The surface this nanobody covers is mostly helical: a patch of methionines, aliphatic side chains and aromatic rings, with acidic residues on one flank and small polar ones on another. It belongs to a trigger factor C-terminal domain-containing protein from Candidatus Sungbacteria.

Target sequence: MDIAKITDAFRTNIIEELGLEILPDEQKLRLLDKMASLAETRLMIRVGEKLSEAERAEFSNLMTEGDSEKIFAWLAGHGINVEEWLLEEVARLKSELQEQAKAVD

Starting nanobody: QVQLVESGGGLVQPGGSLRLSCAASGFISINTAMSWVRQAPGEGFEWVSSIFKIFGTSDGDSAKGRFTTSRDDAKNTLYLQMSNLQPEDTGVYYCATILFRGFRPTLDSWGQGTQVTVSS

The two are predicted to dock like this:
């Protein structure tokens, strides 16, 4: 599983899709980092909402072990595809930003 | 970077109790575990416990049955309630934050530690 590649793809696509090419590079990087962090936060919240109380406790132990392959496999066994869900959260964030741009009075 | 300040350590007799506190200054994200880690004199670090805002608590073997980890989100403070302390619990107790990006842990911050000494 390659979350870093997905995050990089998100960073590339959103600059092009939102027309942000004119921003200085430093500002682009800061904006993209904040957006990636928000997408990951939304992913974590969604994972917590999917899991039962007992599953959340088990997942806490697994997270503390820190083996990403085990984490991804465990989540997949519970119906959670991390790559797919992250891309969905990226898409939602892009849609929300586009709607905010249209709603400007 | 979050600043972490531990307190509540001290000298207790075997069988005694202590409550450690860790005050955090700054934002603790949902992707961050707050953890207790200890180091006995002349030894390496031992993970004691971690707590996630969403996923709850994970306890190490040394903590199970004797220590309780909790957090107070309003005060941005982590606690470790220790009971039935024994001489092997002696050491410096550190509060730490572990940031998870892409479900990969990274040590983010940790404090100066608070000394716990269990002795007759």
């Amino acid at each position: 599983m390659d979350i870093a590649k997905i995050t990089d793809a998100f960073r590339t696509n959103i600059i092009e899709e939102l027309g942000l090419e004119i921003l200085p590079d430093e500002q682009k990087l800061r904006l993209l980092d904040k957006m990636a962090s928000l997408a990951e936060t939304r992913l974590m919240i969604r994972v917590g909402e999917k899991l039962s109380e007992a599953e959340r406790a088990e997942f806490s132990n697994l997270m503390t072990e820190g083996d990403s392959e085990k984490i991804f496999a465990w989540l997949a066994g519970h119906g959670i595809n991390v790559e797919e869900w992250l891309l969905e959260e990226v898409a939602r964030l892009k849609s929300e930003l586009q709607e905010q741009a249209k709603a400007v009075d | 970077q979050v600043q972490l300040v531990e307190s509540g350590g001290g000298l207790v007799q075997p069988g005694g109790s202590l409550r450690l506190s860790c005050a955090a200054s700054g934002f603790i994200s949902i992707n961050t575990a707050m953890s207790w880690v200890r180091q006995a004199p002349g030894e390496g670090f031992e993970w004691v416990s971690s707590i996630f805002k969403i996923f709850g608590t994970s306890d190490g073997d040394s903590a199970k049955g004797r220590f309780t980890t909790s957090r107070d989100d309003a005060k941005n403070t982590l606690y470790l309630q220790m009971s039935n302390l024994q001489p092997e619990d002696t050491g410096v107790y550190y509060c730490a934050t572990i940031l998870f990006r892409g479900f990969r842990p990274t040590l983010d911050s940790w404090g100066q530690g608070t000394q716990v000494t269990v002795s007759s």

Numbering is sequential along each chain, with no antibody scheme applied. At the outset, the binder's CDR1 lies against target M44 and I45, CDR2 reaches the stretch around S60, and CDR3 extends from the acidic D33 and E40 to the nonpolar residues around F72. Every structure and binding effect we discuss is calculated, and none is measured. We compare each mutant with the incumbent, the leading design at that moment.

## Mutant 1: F100V

We begin in CDR3, where binder F100 rests its ring on target M63, and put valine in its place. The change is predicted to be severely damaging, so we keep the starting design. The mutant cannot be placed reliably on the target. Valine is probably too short to cover the methionine as a ring does.

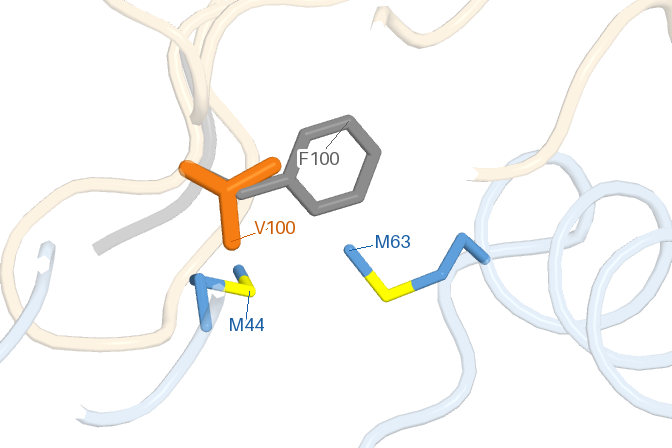
F100V laid onto the earlier pose near target M44 and M63, with the old side chain gray, the new one orange and target residues blue. Here and below, any dashes link polar atoms that lie close in one sampled model; a bond that most other predictions lack is treated as absent in the text.

## Mutant 2: I54G and R101G

Two binder side chains go at once: I54 in CDR2, which touches target I45, and R101 in CDR3, which forms salt bridges with D33 and E40. This mutant is predicted to bind far worse and is set aside. No dependable complex emerges. Lost nonpolar contact, lost charge pairing and floppier loops could all contribute, and we cannot separate them.

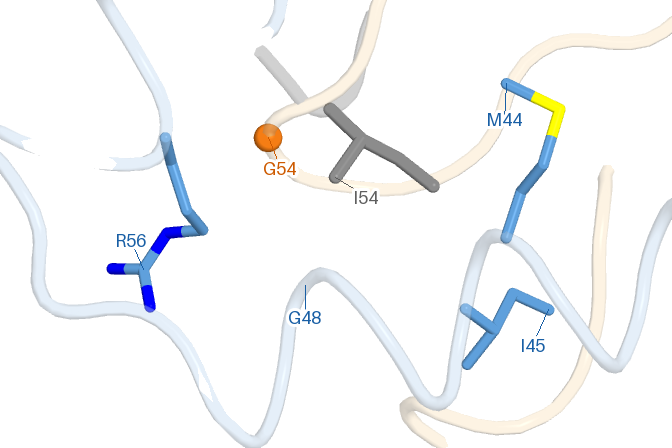
I54G beside target M44, I45, G48 and R56.

## Mutant 3: F103R

Next, arginine replaces binder F103. This CDR3 ring sits among target L43, M44, F59, M63, I71, F72, L75 and V82, while its backbone hydrogen-bonds to S68. The predicted damage is severe, and the incumbent stands. The binding position becomes uncertain, plausibly because such an oily pocket offers nothing to compensate a buried charge.

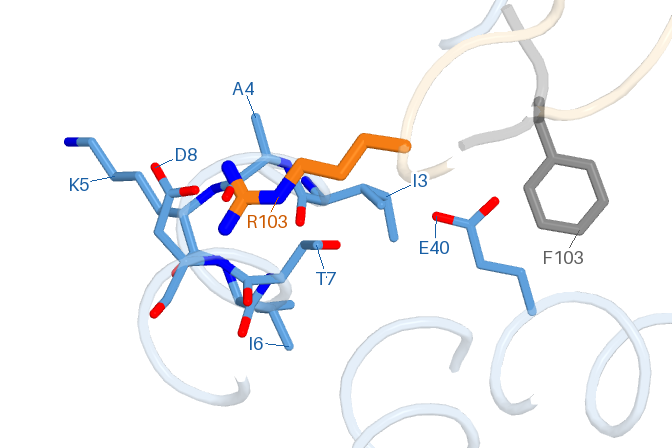
F103R laid onto the earlier pose, with target I3 through D8 and E40.

## Mutant 4: G102Y

One position earlier, binder G102 only grazes target I3, E40, S68 and F72. Here it becomes tyrosine. The change is predicted to be advantageous, giving us a new incumbent. Y102 lies against M1, I3, E40 and L86, and its backbone hydrogen-bonds to E40. The ring seems to occupy space that glycine leaves empty.

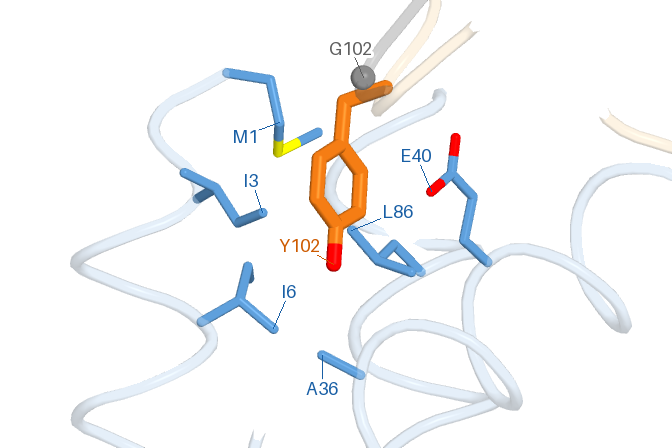
G102Y among target M1, I3, E40 and L86.

## Mutant 5: F55L and F100L

Now two binder phenylalanines become leucine. F55, in CDR2, contacts target M44, V47, R56, F59 and S60, and F100 contacts M63. Together the changes are predicted to be highly damaging, and neither is kept. We get no trustworthy arrangement of the complex. Leucine is nonpolar but lacks a broad, flat face, which may matter at either site or both.

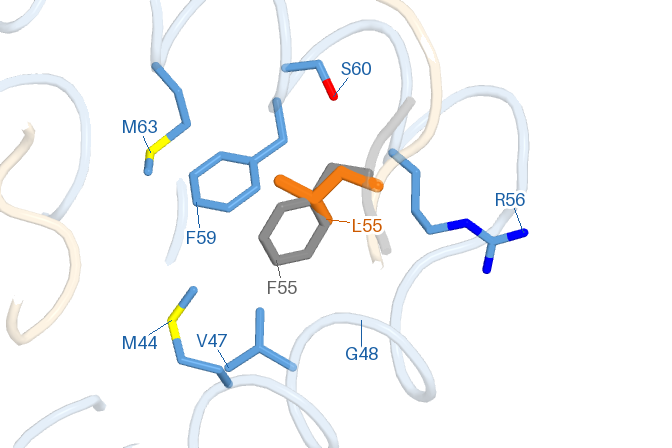
F55L near target M44, V47, R56, F59 and S60.

## Mutant 6: I30V and F55W

This mutant shortens binder I30, which meets target T41 and I45 from CDR1, and enlarges F55 in its niche between M44 and F59. It is predicted to bind much worse, so the incumbent stays. Its placement on the target is unresolved. Tryptophan may crowd the niche, or valine may fall short of the helix; the pair cannot tell us which.

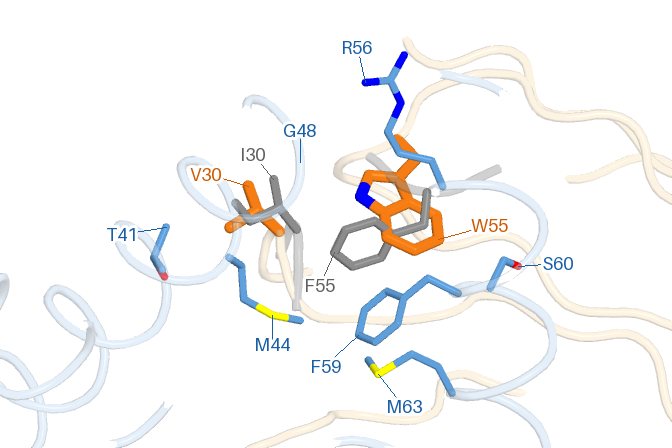
F55W and I30V laid onto the earlier pose, with target T41, M44, R56 and F59.

## Mutant 7: N31L

Staying in CDR1, we swap binder N31, which leans on target M44, for leucine. The mutant is predicted to bind worse, and we leave it behind. L31 touches both E40 and M44. A nonpolar side chain looks reasonable beside methionine, and these contacts do not explain the setback.

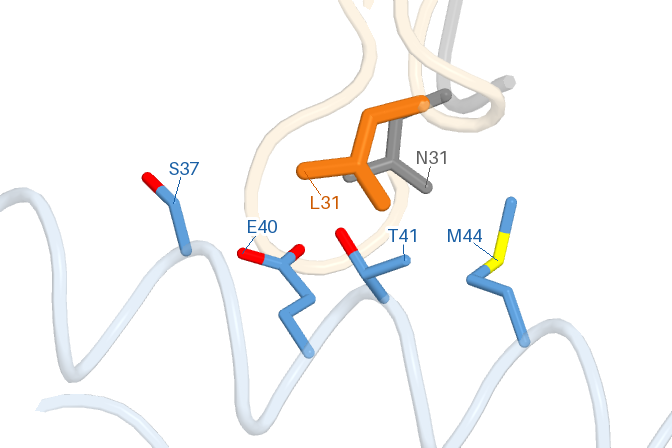
N31L beside target S37, E40, T41 and M44.

## Mutant 8: F100Y

We return to binder F100, on target M63, and add a hydroxyl to its ring. Binding is predicted to improve, and F100Y joins G102Y in the incumbent. Y100 keeps the M63 contact and gains a hydrogen bond to that residue's backbone. Tyrosine apparently preserves the coverage that valine would lack while adding a polar anchor.

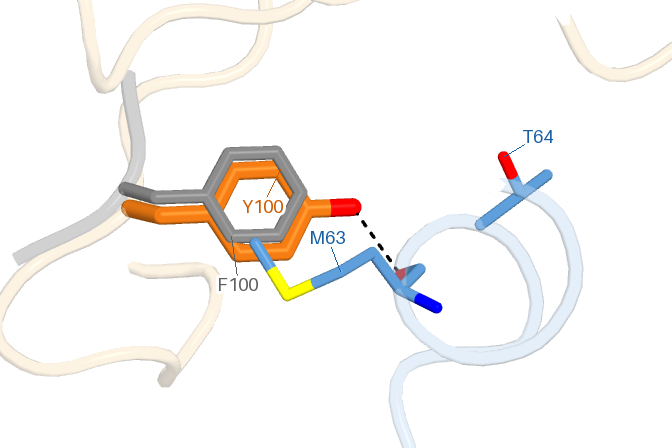
F100Y next to target M63 and T64.

## Mutant 9: I30L

Binder I30, against target T41 and I45, becomes its isomer leucine. This is predicted to be tolerated, with essentially no gain or loss, so the incumbent keeps isoleucine. L30 touches the same residues, suggesting that either branching pattern can cover this part of the helix.

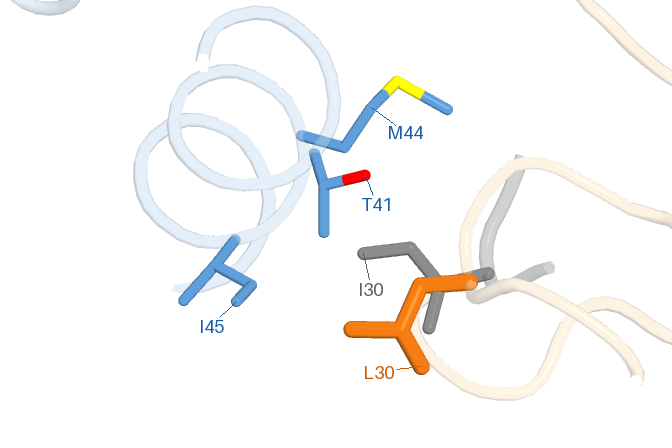
I30L beside target T41, M44 and I45.

## Mutant 10: S58R

In CDR2, binder S58 nestles against target S60 and N61 and hydrogen-bonds to N61. With arginine here, the mutant is predicted to bind far worse and is dropped. Yet R58 touches and hydrogen-bonds to N61 and T64, and binder F52 gains contact with T64. The contacts give no clear explanation, though confining a long, charged side chain may be costly.

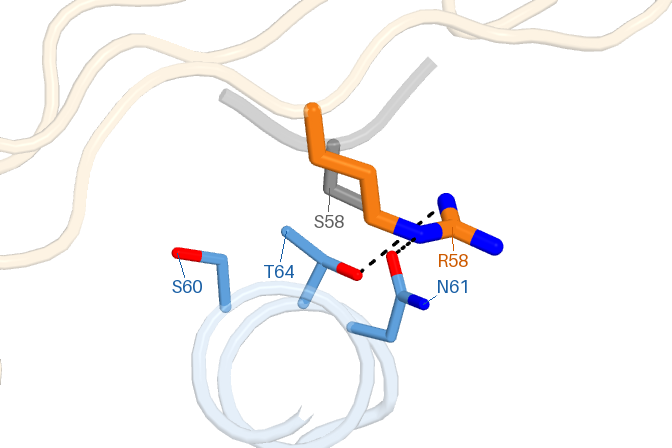
S58R with target S60, N61 and T64.

## Mutant 11: S58T

Threonine adds just a methyl group to that same serine beside target S60 and N61. The change is predicted to be damaging, though less so than arginine, and serine stays. T58 hydrogen-bonds to S60 and N61, including their backbones. However, binder I54 loses target I45, and F55 loses its backbone hydrogen bond to S60. Extra bulk may shift the loop at its neighbors' expense.

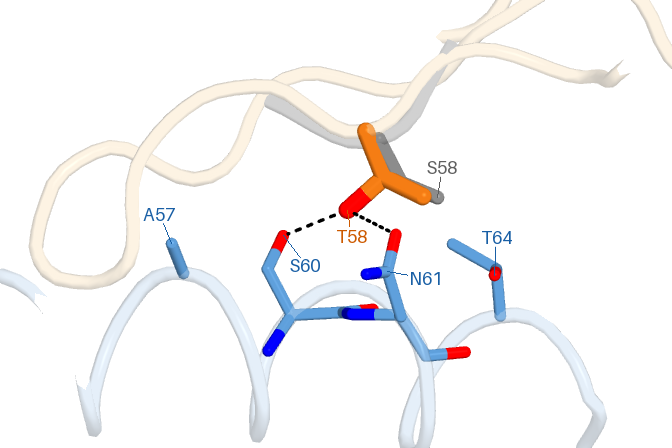
S58T with target A57, S60, N61 and T64.

## Mutant 12: I30L and N31L

Now we combine two familiar changes. In the incumbent, binder I30 contacts target T41 and I45, and N31 contacts E40. The pair is predicted to be advantageous, and both leucines are carried forward. L30 keeps the isoleucine's partners, while L31 spans E40 and M44. In CDR3, R101 gains a salt bridge to D33 and contact with E40, and F103 gains a backbone hydrogen bond to S68.

Neither change helps alone, so the leucines may settle together in a way that favors CDR3. But the lone N31L mutant lacks Y100, so that background could also matter.

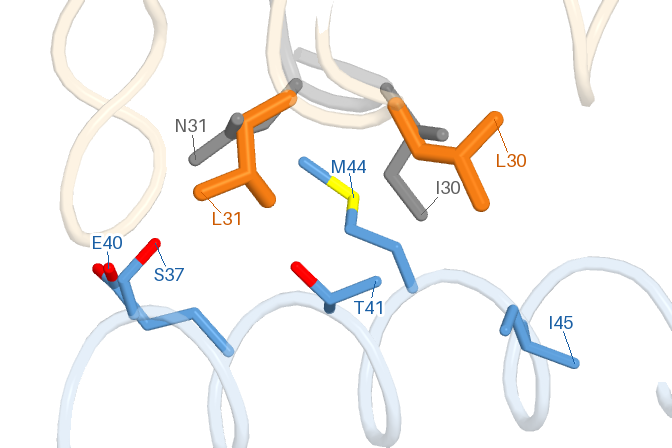
I30L and N31L along target E40, T41, M44 and I45.

## Mutant 13: F52S

Binder F52, in CDR2, covers target S60 and M63. Replacing it with serine is predicted to be very damaging, and we retain the ring. S52 makes no lasting contact with the target. Binder F55 picks up G48 and F103 picks up V47, but S58 loses its hydrogen bond to T64, and R101 its salt bridge to D33. The ring may therefore help seat the whole interface.

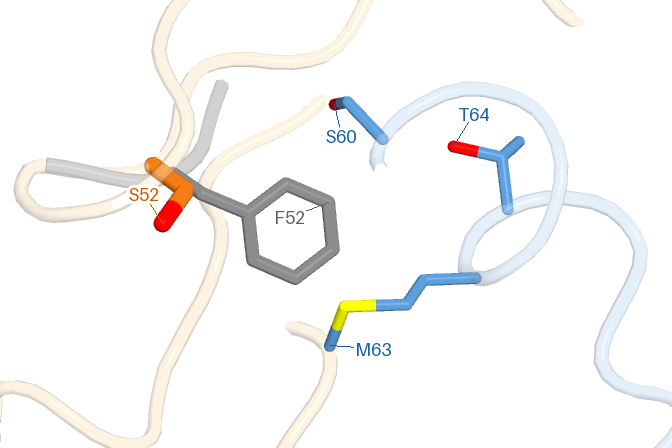
F52S near target S60, M63 and T64.

## Mutant 14: I54P

Proline now replaces binder I54, which lies across target M44 and I45. The mutant is predicted to bind worse, leaving the incumbent in place. P54 keeps only M44. Binder F52 and F55 find new contacts, but L30 loses I45, framework W47 loses T64, and F52 loses S60. Proline's short reach and constrained backbone probably reposition the loop and uncover I45.

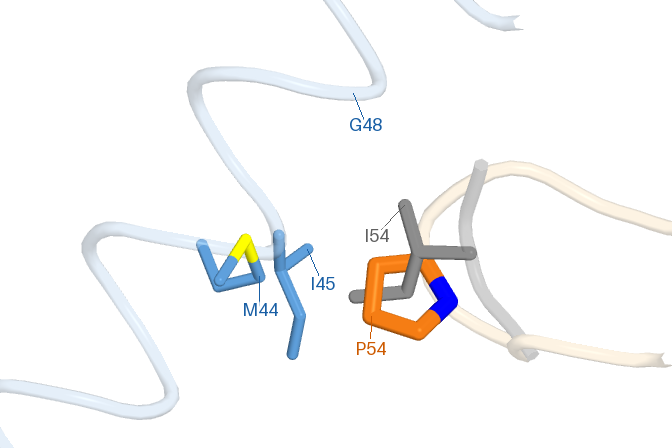
I54P beside target M44, I45 and G48.

## Mutant 15: F103I

Back in the pocket lined by target L43, M44, F59, F72 and their neighbors, binder F103 becomes isoleucine. The change is predicted to be tolerated, with no clear advantage, so phenylalanine remains. I103 reaches only M44, I71 and F72 and keeps the backbone hydrogen bond to S68, while binder S58 loses its bond to T64. Set beside arginine, this suggests that nonpolar character matters more here than filling the pocket completely.

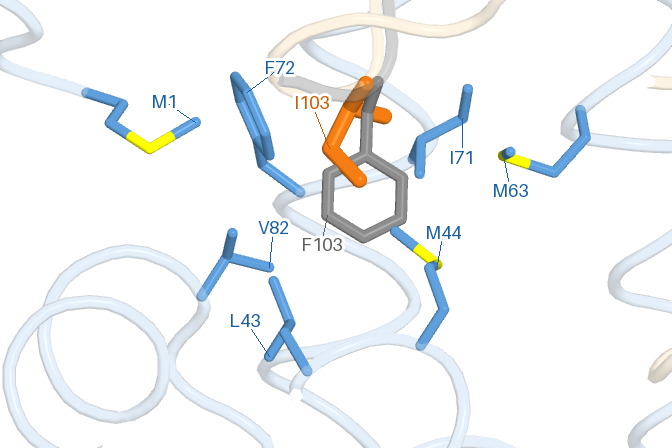
F103I among target L43, M44, I71, F72 and V82.

## Mutant 16: Y102I

We make a similar swap at binder Y102, whose ring meets target M1, I3, E40 and L86. Predicted binding gets worse, and tyrosine is kept. I102 retains I3, E40 and the backbone hydrogen bond, and adds F72, but loses M1 and L86. Binder F52 and S58 gain contact with T64. As with glycine, the side chain seems too small to span this site.

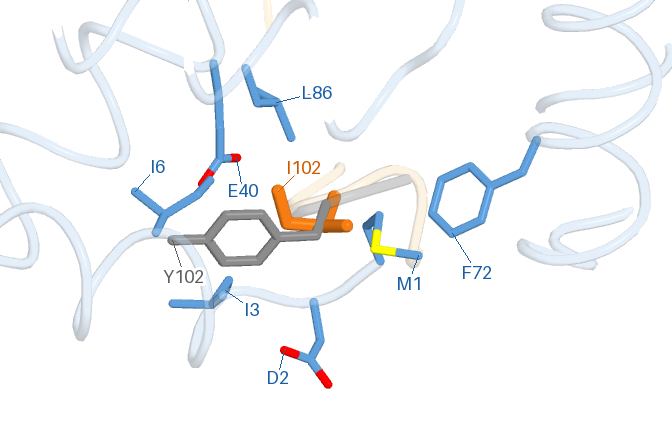
Y102I among target M1, I3, E40, F72 and L86.

## Mutant 17: L31Y and R101P

Here we change binder L31, against target E40 and M44, along with R101, the salt-bridge partner of D33 and E40. The combination is predicted to be severely damaging and is not adopted. Y31 keeps the leucine's partners, but P101 merely brushes E40. Binder F55 gains M63, and R104 reaches F72 and the M1 backbone. The missing salt bridges are a likely cause, although proline's rigidity or tyrosine's bulk could share the blame.

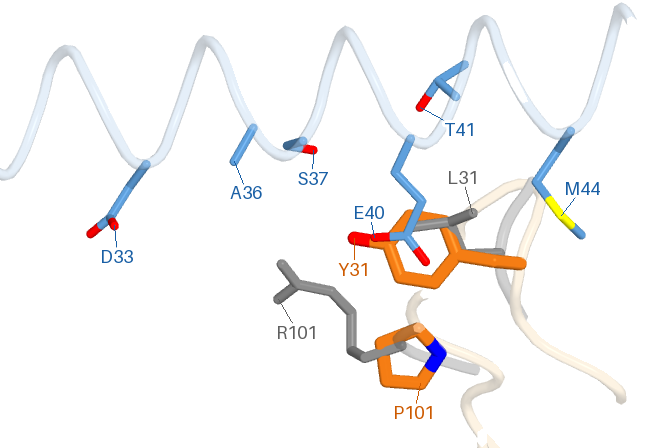
L31Y and R101P near target D33, E40 and M44.

## What this target wants

The best design overall is mutant 12, carrying I30L, N31L, F100Y and G102Y. It is predicted to bind far better than the starting nanobody, with a confidently modelled interface.

Final nanobody: QVQLVESGGGLVQPGGSLRLSCAASGFISLLTAMSWVRQAPGEGFEWVSSIFKIFGTSDGDSAKGRFTTSRDDAKNTLYLQMSNLQPEDTGVYYCATILYRYFRPTLDSWGQGTQVTVSS

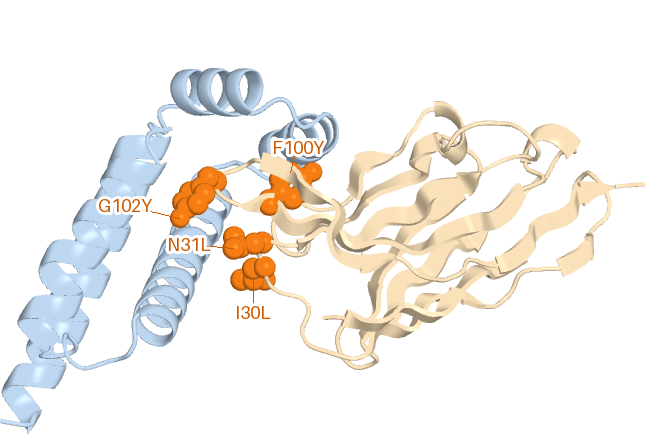
The whole final complex, with the target pale blue, the binder pale orange and side chains that differ from the start as orange spheres.

In CDR3, the predictions favor tyrosine at binder position 100, covering target M63 and bonding to its backbone, and another at 102, spanning M1, I3 and L86. Position 103 wants a nonpolar side chain for the pocket, either phenylalanine or isoleucine. Arginine at 101 complements D33 and E40, although its contribution is never isolated.

In CDR2, they favor a ring at 52 over target M63, isoleucine at 54 reaching I45, and a small serine at 58 beside N61. Phenylalanine remains the choice at 55, where alternatives appear only in double mutants. In CDR1, they favor leucines at 30 and 31 as a pair.

The things to avoid are charge in the pocket, small replacements for the rings at 52, 100 and 102, proline at 54 and extra bulk at 58. And we should distrust added hydrogen bonds on their own, since a mutant can gain them and still be predicted to bind worse.